Interviewer: How does the starting design sit on its target, a protein N-terminal glutamine amidohydrolase from Myxococcales?

The target sequence is: MTYAYTPYYCEENVFHLCSDPTLPASTRAAIVVSNALRRVAVAHQRAAPNADAPIIWDYHVLLAAWSVEGWAIWDLDTTLGLPVPLDLYLRASFAYPEGFAPPFDARFRVIPAAQYRSTLCSDRSHMREASGRYRAPPPHWPPIGTGTNLDRFIDMDDDFVGEVVGLAELPAALARLEPSEPTPQ

The starting nanobody is: QVQLVESGGGLVQTGDSLRLSCAASGRTSSIAIMGWFRQAPGKERELVAAIRVSSGGTYYADFAKGRFTISRDNAKNMLYLRMSSLKPEDTAVYYCAADGPLPARTSLDIFDYWGQGTQVTVSS

A model of the two together, with the target as the first chain:
């Protein structure tokens, strides 16, 4: 099973996950993870120098999808599995070791998948150096839209799309996106 | 390499205000975050406040909220900490610190560069 994936371009990876037909067809949300310093600690990340160390990201992007078995997380950079049940993902990924909590506490912008896809623009300028060289090889697919609004997604104090919550409130924020009662027939 | 030099410490009375300054020099274009730490005698160093250079986003420890303000003059590469309503428990050596852009880091020591510190003493 292969997902669209380019290392370090998590917002674009999730853009493609939002419309991936192999995921549960019901409710999906993009989740942008960051904080005021753009330093969030995430455990069990493939990019970490060793298996027991968390990584400090400036931001990270996840997909959440709901099914009759509950919410699950697609984090394409996690070593925990793919997908991971919401509760397990949060406990394992954000169980901060002593000394990490401030300033590394994560904030989460939760955005319905359709809104994420219709709103995100990235020209990848955040990955270009003054020389024009990319800090990491860009995706083979075209840039998303025209210009960039990525900083607005990452800024957890910006009054922008989605709902910004802390770790403890994230399950409730996702629950508010669940379908109304299904119509059995 | 980055050098950080603090100034503005001293002896003040309970309730006074004080402004600490930190001058950054060297390869300062690589600095992403600056912050203030403090260490009281017999205690561990603790983060007071931090600021992201590019966005101006800030963090404050609970004891600092409402009393302390971190700010930065990007043109002069100066970091400031305005402390008001000072209490004897704010007595400590205050350190300026800086961190570079990611790549990923895995350590509590995300701040690569440190000043020598400036003493703040608040008398009762």
């Amino acid at each position: 099973m292969t997902y669209a994936y380019t290392p370090y371009y998590c917002e674009e990876n999730v853009f493609h996950l939002c419309s991936d037909p192999t995921l549960p067809a019901s409710t999906r949300a993009a989740i942008v993870v960051s904080n005021a310093l753009r330093r969030v600690a995430v455990a069990h990340q493939r990019a970490a120098p060793n298996a027991d160390a968390p990584i400090i990201w400036d931001y990270h992007v996840l997909l959440a999808a709901w099914s009759v078995e509950g919410w699950a997380i697609w984090d394409l950079d996690t070593t925990l599995g793919l997908p991971v049940p919401l509760d397990l993902y949060l406990r394992a990924s954000f169980a901060y070791p002593e000394g990490f909590a401030p300033p590394f506490d994560a904030r989460f912008r939760v955005i319905p998948a359709a809104q994420y896809r219709s709103t995100l623009c990235s020209d990848r300028s955040h990955m270009r150096e003054a020389s024009g060289r990319y800090r990491a090889p860009p995706p083979h697919w075209p840039p998303i839209g025209t210009g960039t609004n990525l900083d607005r997604f990452i800024d957890m104090d910006d009054d922008f799309v989605g709902e910004v919550v802390g770790l403890a409130e994230l399950p409730a924020a996702l629950a508010r996106l669940e379908p109304s009662e299904p119509t059995p027939q | 390499q980055v050098q950080l030099v603090e100034s503005g410490g001293g002896l003040v009375q309970t309730g006074d205000s004080l402004r600490l300054s930190c001058a950054a020099s060297g390869r300062t274009s690589s600095i992403a975050i600056m912050g203030w730490f403090r260490q009281a005698p017999g205690k561990e160093r603790e983060l007071v406040a931090a600021i992201r250079v590019s966005s101006g986003g800030t963090y404050y420890a609970d004891f600092a909220k409402g009393r302390f303000t971190i700010s930065r003059d990007n043109a002069k590469n100066m970091l400031y900490l305005r402390m008001s309503s000072l209490k004897p428990e704010d007595t400590a050596v205050y350190y300026c610190a800086a961190d570079g852009p990611l790549p990923a880091r895995t350590s509590l020591d995300i701040f690569d560069y440190w000043g020598q510190g400036t003493q703040v003493t608040v008398s009762s």

Designer: Its CDR1 and CDR2 loops gather around target Leu37, Arg38 and Arg39. In CDR3, binder Asp99 forms a salt bridge with target Arg39, and binder Arg105 pairs backbones with target Ile56 in a strand. Binder Leu47, Tyr59 and Ile110 cover the target loop from Pro102 to Phe104. Numbering is sequential along each chain, not an antibody scheme. All structures and outcomes here are computed predictions, untested by experiment.

Interviewer: The first mutant takes binder Ile33 to Tyr, Arg105 to Ile and Ile110 to Gly. What happens?

Designer: Ile33 rests against target Leu37 and Arg39, Arg105 bonds to target Ile56, and Ile110 meets target Phe104. The mutant is predicted to bind far worse than the start, our baseline. It has no reliable placement, so any explanation is a guess: tyrosine may crowd its site, while glycine removes a hydrophobic side chain.

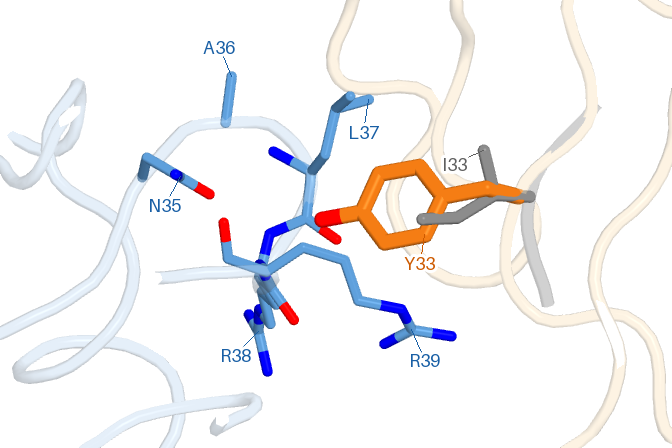
Binder Ile33 to Tyr is overlaid on the earlier pose near target Leu37 and Arg39, with the old side chain gray, the new one orange and target residues blue. Here and below, any dashes link polar atoms that lie close in one sampled model; the text follows the consensus of the predictions, so the two can differ.

Interviewer: What about binder Arg52 to Tyr, Thr106 to Phe and Ile110 to Leu?

Designer: Arg52 lies against target Leu37 and Arg38, hydrogen bonding to the Leu37 backbone. Thr106 meets target Pro49 and Ala53, and Ile110 covers target Phe104. This combination badly underperforms in silico. No clear binding arrangement emerges, perhaps because the new rings need more room than these sites offer.

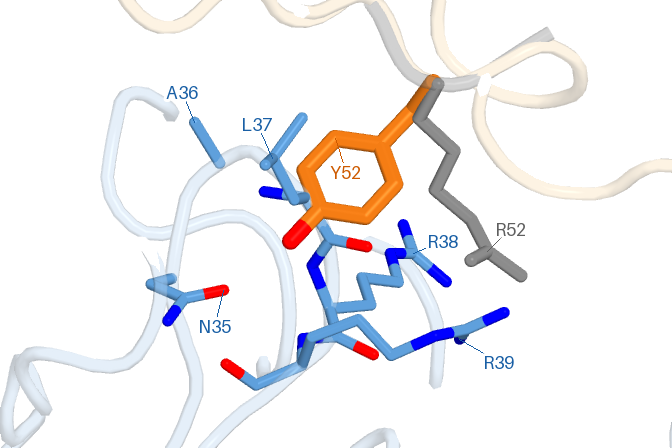
Binder Arg52 to Tyr is overlaid on the earlier pose beside target Leu37 and Arg38.

Interviewer: And binder Ala32 to Trp, Arg105 to Met and Thr106 to Trp?

Designer: Ala32 only grazes target Arg39, Arg105 pairs with target Ile56, and Thr106 touches target Pro49 and Ala53. The swaps are predicted to destabilize the complex greatly, and the binder's position becomes uncertain. Methionine could still make a backbone bond, so I suspect the bulky tryptophans, though neither is tested alone.

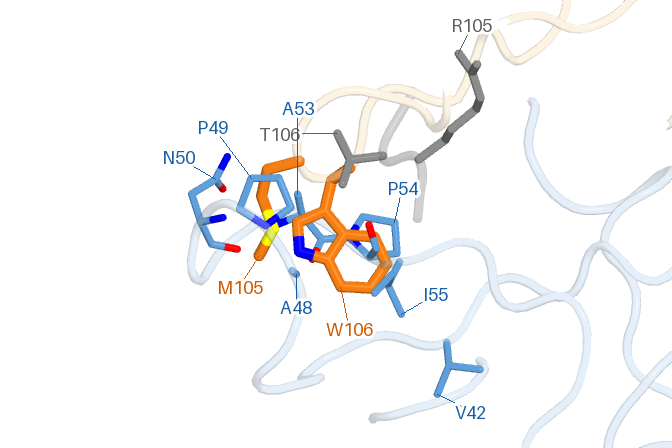
Binder Thr106 to Trp and Arg105 to Met are overlaid on the earlier pose near target Pro49, Ala53 and Ile55.

Interviewer: Suppose the binder changes Thr106 to Val, Leu108 to Trp and Ile110 to Leu.

Designer: On the target, the old residues touch Pro49 and Ala53, Phe100, and Phe104, respectively. The mutant is predicted to bind much worse, with no dependable structure to explain why. Valine is about threonine's size but lacks its hydroxyl, and the other swaps reshape hydrophobic contacts, so any could contribute.

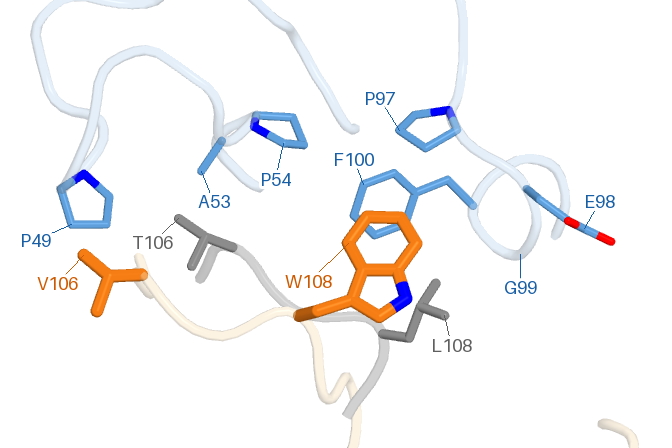
Binder Leu108 to Trp and Thr106 to Val are overlaid on the earlier pose near target Pro49, Ala53 and Phe100.

Interviewer: How do binder Ile33 to Leu and Ser107 to Ile fare?

Designer: Ile33 contacts target Leu37 and Arg39, while Ser107 has no lasting partner. In silico, the pair underperforms by a wide margin. The binder cannot be placed with confidence. Leucine's different branching might fit poorly, or isoleucine might alter the shape of CDR3.

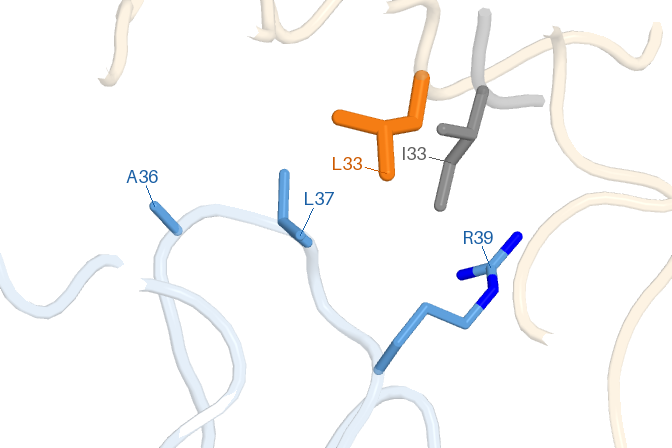
Binder Ile33 to Leu appears with target Ala36, Leu37 and Arg39.

Interviewer: What if binder Ile33, Thr106 and Ser107 all go to Trp?

Designer: Ile33 sits on target Leu37 and Arg39, Thr106 on target Pro49 and Ala53, and Ser107 makes no regular contact. This is predicted to destabilize the complex severely, leaving the start as the baseline. No convincing pose forms, plausibly because so much bulk obstructs the loops' approach.

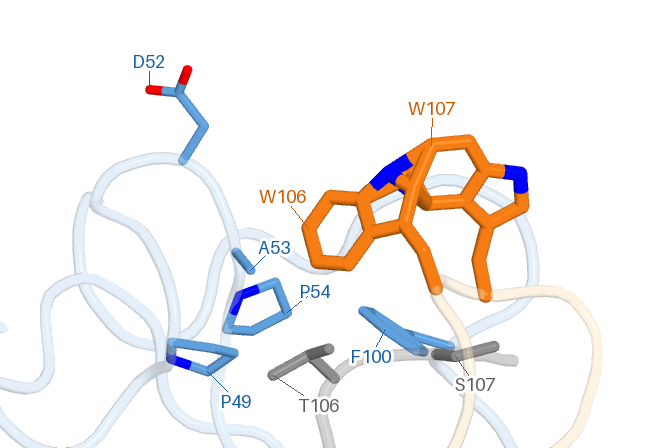
Binder Thr106 to Trp and Ser107 to Trp are overlaid on the earlier pose near target Pro49, Ala53 and Phe100.

Interviewer: What comes of binder Arg52 to His, Gly100 to Arg and Pro103 to Leu?

Designer: Arg52 bonds to target Leu37 but puts positive charge near target Arg38 and Arg39. Gly100's backbone bonds to target Arg39, and binder Pro103 has no consistent partner. The mutant is predicted to bind far better and becomes the baseline.

His52 loses the hydrogen bond but stays against target Leu37 and Arg38, and Arg100 keeps the backbone bond. Leu103 reaches target Tyr8, Met127 and Arg135 and pairs backbones with target Asp58. Mostly neutral histidine probably eases repulsion, while leucine offers a hydrophobic side chain and the backbone NH that proline lacks. Their contributions can't be separated.

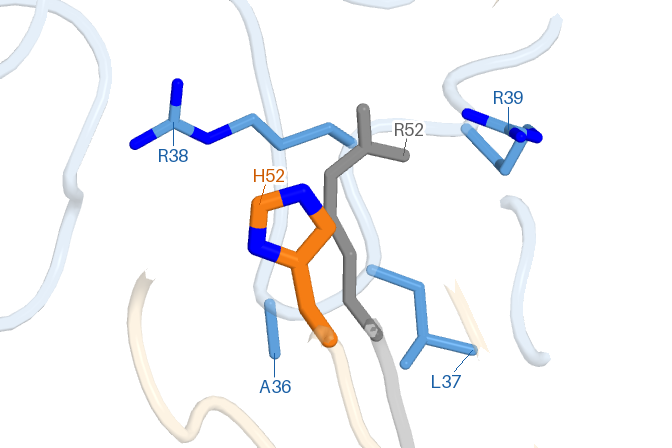
Binder Arg52 to His appears beside target Leu37, Arg38 and Arg39.

Interviewer: From there, what about binder Ala104 to Val and Ser107 to Asn?

Designer: Ala104 lies against target Ile55 and Trp57, and Ser107 brushes target Ile56. The pair outperforms the baseline in silico, and both swaps carry forward. Val104 keeps those contacts and adds target Tyr8, while Asn107 remains peripheral. Fuller packing of this hydrophobic patch is the likely reason, although valine isn't tested alone.

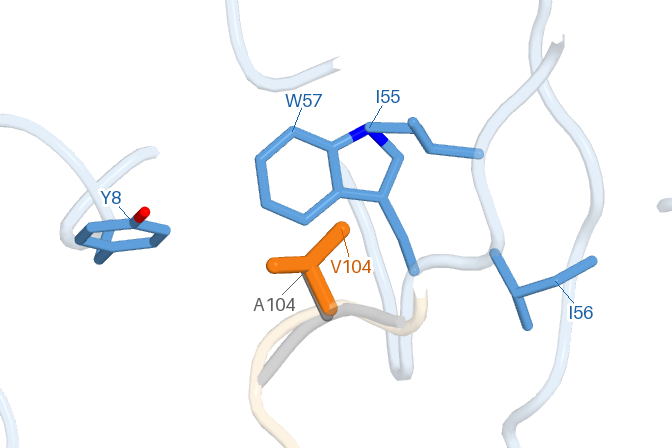
Binder Ala104 to Val is shown among target Tyr8, Ile55, Ile56 and Trp57.

Interviewer: And binder Ala50 to Val with His52 to Leu?

Designer: Both old residues touch target Leu37, and His52 also meets target Arg38. The mutant is predicted to bind much worse. Its placement is unresolved, but the space around Leu37 may not accept these branched side chains.

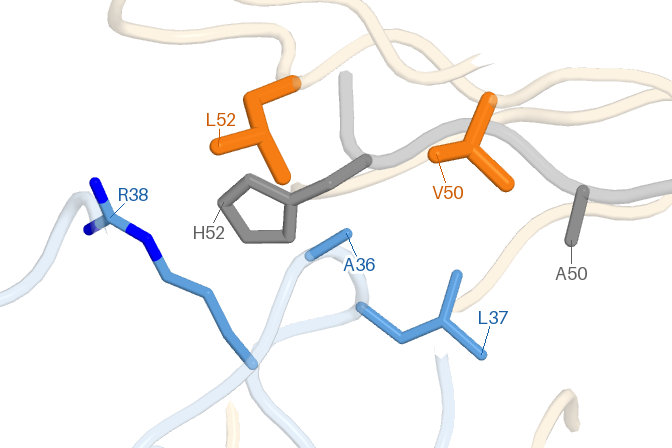
Binder His52 to Leu and Ala50 to Val appear with target Leu37 and Arg38.

Interviewer: What happens with binder His52 to Arg, Arg100 to Gly and Leu103 to Pro?

Designer: These restore the starting residues where His52 meets target Leu37 and Arg38, Arg100 bonds to target Arg39, and Leu103 contacts target Tyr8, Met127 and Arg135. The reversal is predicted to destabilize the complex strongly. Arg52 regains its hydrogen bond along with its positive neighbours, Gly100 holds no steady contact, and binder Pro103 only skims the surface. That supports the value of the earlier trio as a group.

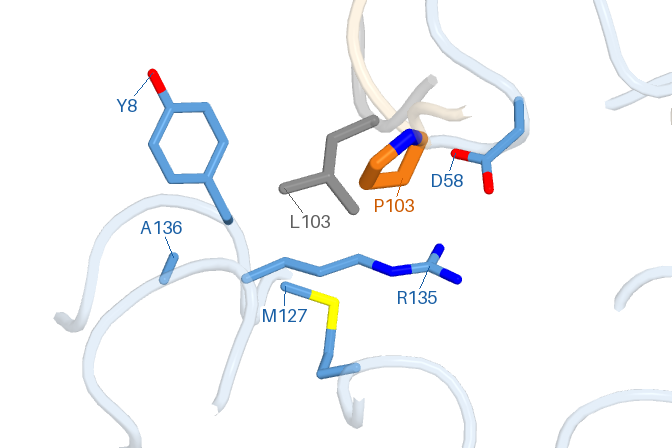
Binder Leu103 to Pro is shown with target Tyr8, Asp58, Met127 and Arg135.

Interviewer: How about binder His52 to Tyr, Tyr59 to Phe and Leu103 to Val?

Designer: His52 adjoins target Leu37 and Arg38, Tyr59 covers target Leu37, Pro102 and Pro103, and Leu103 occupies the target's Tyr8 patch. This mutant heavily underperforms in silico and yields no trustworthy pose. Tyrosine may be too large at 52, or valine too short at 103.

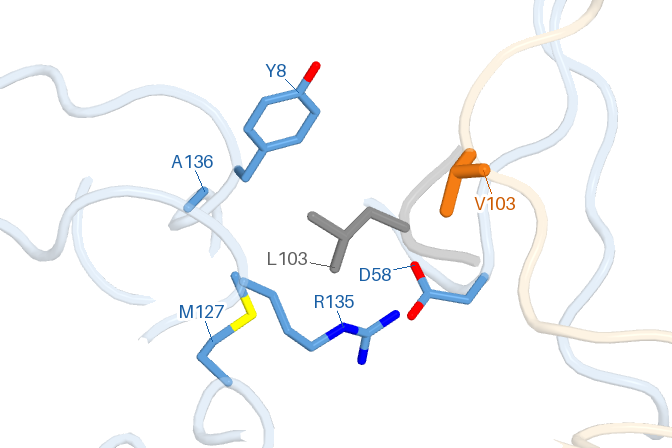
Binder Leu103 to Val is overlaid on the earlier pose near target Tyr8, Met127 and Arg135.

Interviewer: And binder Gly57 to Trp, Tyr59 to Trp and Leu103 to Asn?

Designer: Gly57 lightly touches target Ala36 and Leu37, Tyr59 spans target Leu37 and the two prolines, and Leu103 meets target Tyr8, Met127 and Arg135. The result is predicted to bind far worse. Without a settled structure, I can only suggest crowding near Leu37, or a polar amide where hydrophobic packing is preferred.

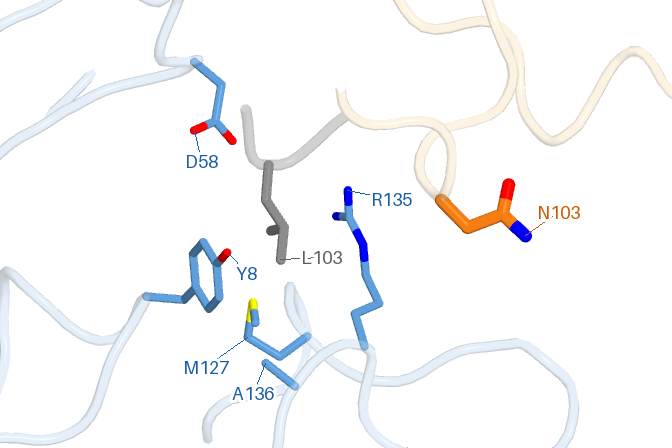
Binder Leu103 to Asn is overlaid on the earlier pose near target Tyr8, Met127 and Arg135.

Interviewer: What do binder Arg100 to Asp, Leu102 to Glu and Asn107 to Asp do?

Designer: Arg100's backbone bonds to target Arg39. Leu102 grazes target Arg39, Asp58 and Arg135, and Asn107 grazes target Ile56. Together the swaps are predicted to destabilize the complex greatly. Asp100 and Glu102 find no lasting partners, Asp107 stays marginal, and unchanged Leu103 loses its packing. The added negative charge may displace CDR3 despite the target's nearby arginines.

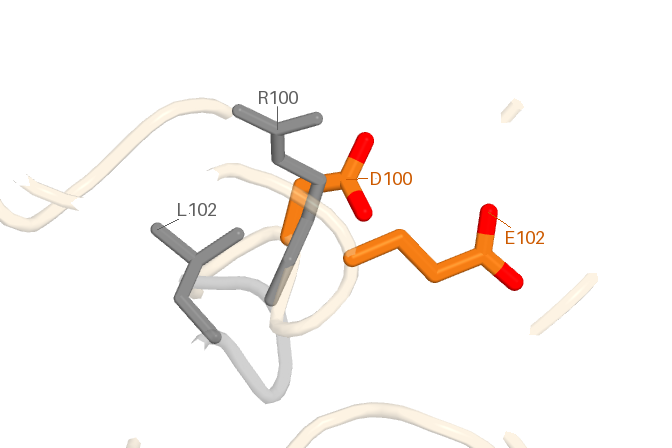
Binder Leu102 to Glu and Arg100 to Asp are shown with the old binder overlaid on the new pose, with no target residue close enough to draw.

Interviewer: What about binder His52 to Arg, Leu103 to Phe and Val104 to Gly?

Designer: His52 touches target Leu37 and Arg38, Leu103 the target's Tyr8 patch, and Val104 target Tyr8, Ile55 and Trp57. In silico, the mutant underperforms sharply. Phe103 keeps leucine's packing partners, but Gly104 makes only faint contact. Arg52 bonds to the target Ala36 backbone and forms a salt bridge with target Asp155, yet remains near target Arg38. Elsewhere, binder Leu102 gains contacts and Tyr59 loses target Pro102. Lost packing at 104 and renewed repulsion plausibly outweigh the gains.

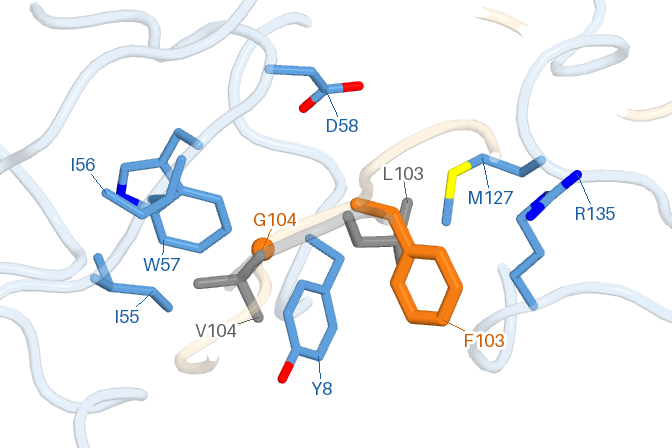
Binder Leu103 to Phe and Val104 to Gly appear with target Tyr8, Ile55, Trp57 and Met127.

Interviewer: How do binder Tyr59 to Phe, Asp99 to Glu and Arg100 to Ile fare?

Designer: Tyr59 covers target Leu37, Pro102 and Pro103, while Asp99's charge and Arg100's backbone both engage target Arg39. This mutant is predicted to bind better and becomes the baseline. Phe59 keeps the ring contacts and Glu99 the salt bridge. However, Ile100 has no persistent partner, Leu103 loses target Met127, and Val104 loses target Trp57. The contacts don't explain the gain, though removing positive charge near Arg39 might help.

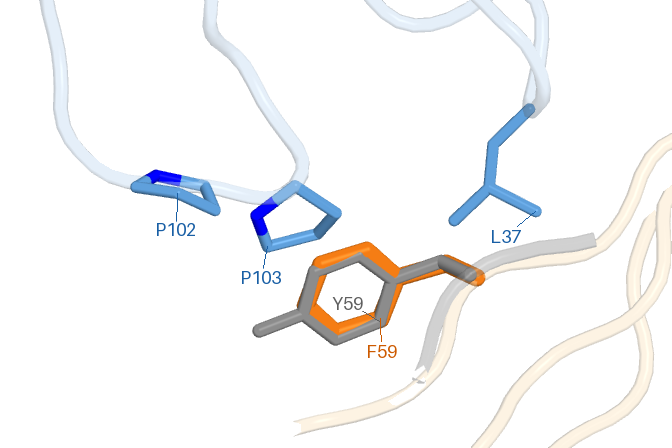
Binder Tyr59 to Phe is shown against target Leu37, Pro102 and Pro103.

Interviewer: And binder Ile33 to Arg with Ile51 to Leu?

Designer: Ile33 now rests on target Arg39, and Ile51 just reaches target Leu37. The pair is predicted to bind far worse, so the baseline stands. No reliable arrangement emerges. Repulsion between the new arginine and target Arg39 is plausible, but the swap at 51 may also matter.

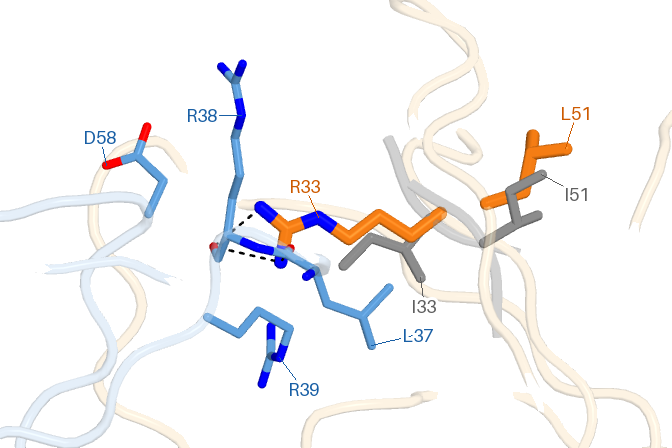
Binder Ile33 to Arg and Ile51 to Leu appear near target Leu37, Arg38 and Arg39.

Interviewer: Which design is best overall?

Designer: The current baseline, which is predicted to bind far better than the start and has a confidently modelled interface. It carries Arg52 to His, Tyr59 to Phe, Asp99 to Glu, Gly100 to Ile, Pro103 to Leu, Ala104 to Val and Ser107 to Asn.

Its sequence is: QVQLVESGGGLVQTGDSLRLSCAASGRTSSIAIMGWFRQAPGKERELVAAIHVSSGGTFYADFAKGRFTISRDNAKNMLYLRMSSLKPEDTAVYYCAAEIPLLVRTNLDIFDYWGQGTQVTVSS

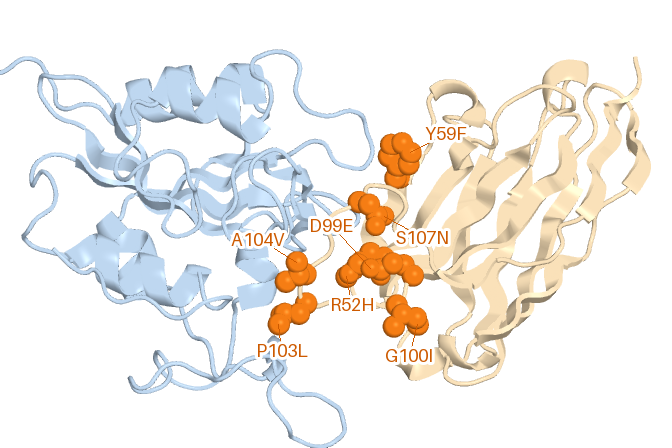
The whole final complex shows the target in pale blue and the binder in pale orange, with side chains that differ from the start as orange spheres.

Interviewer: So what does this target want from a binder?

Designer: Around target Leu37 to Arg39, the predictions favor a binder with isoleucine at 33, a small residue at 50, histidine at 52, a phenyl ring at 59 and an acid at 99. In CDR3, they favor hydrophobic Leu103 and Val104 against target Tyr8, Arg135 and Ile55, with backbone pairing from 105 to target Ile56. They also favor keeping binder Thr106 on target Pro49, and binder Leu108 and Ile110 on target Phe104.

They disfavor positive charge at binder 33 or 52, large rings at 33 or 106, proline at 103, glycine at 104 and several added acids in CDR3. Because every mutant combines swaps, these preferences are firmer for the combinations than for any single position.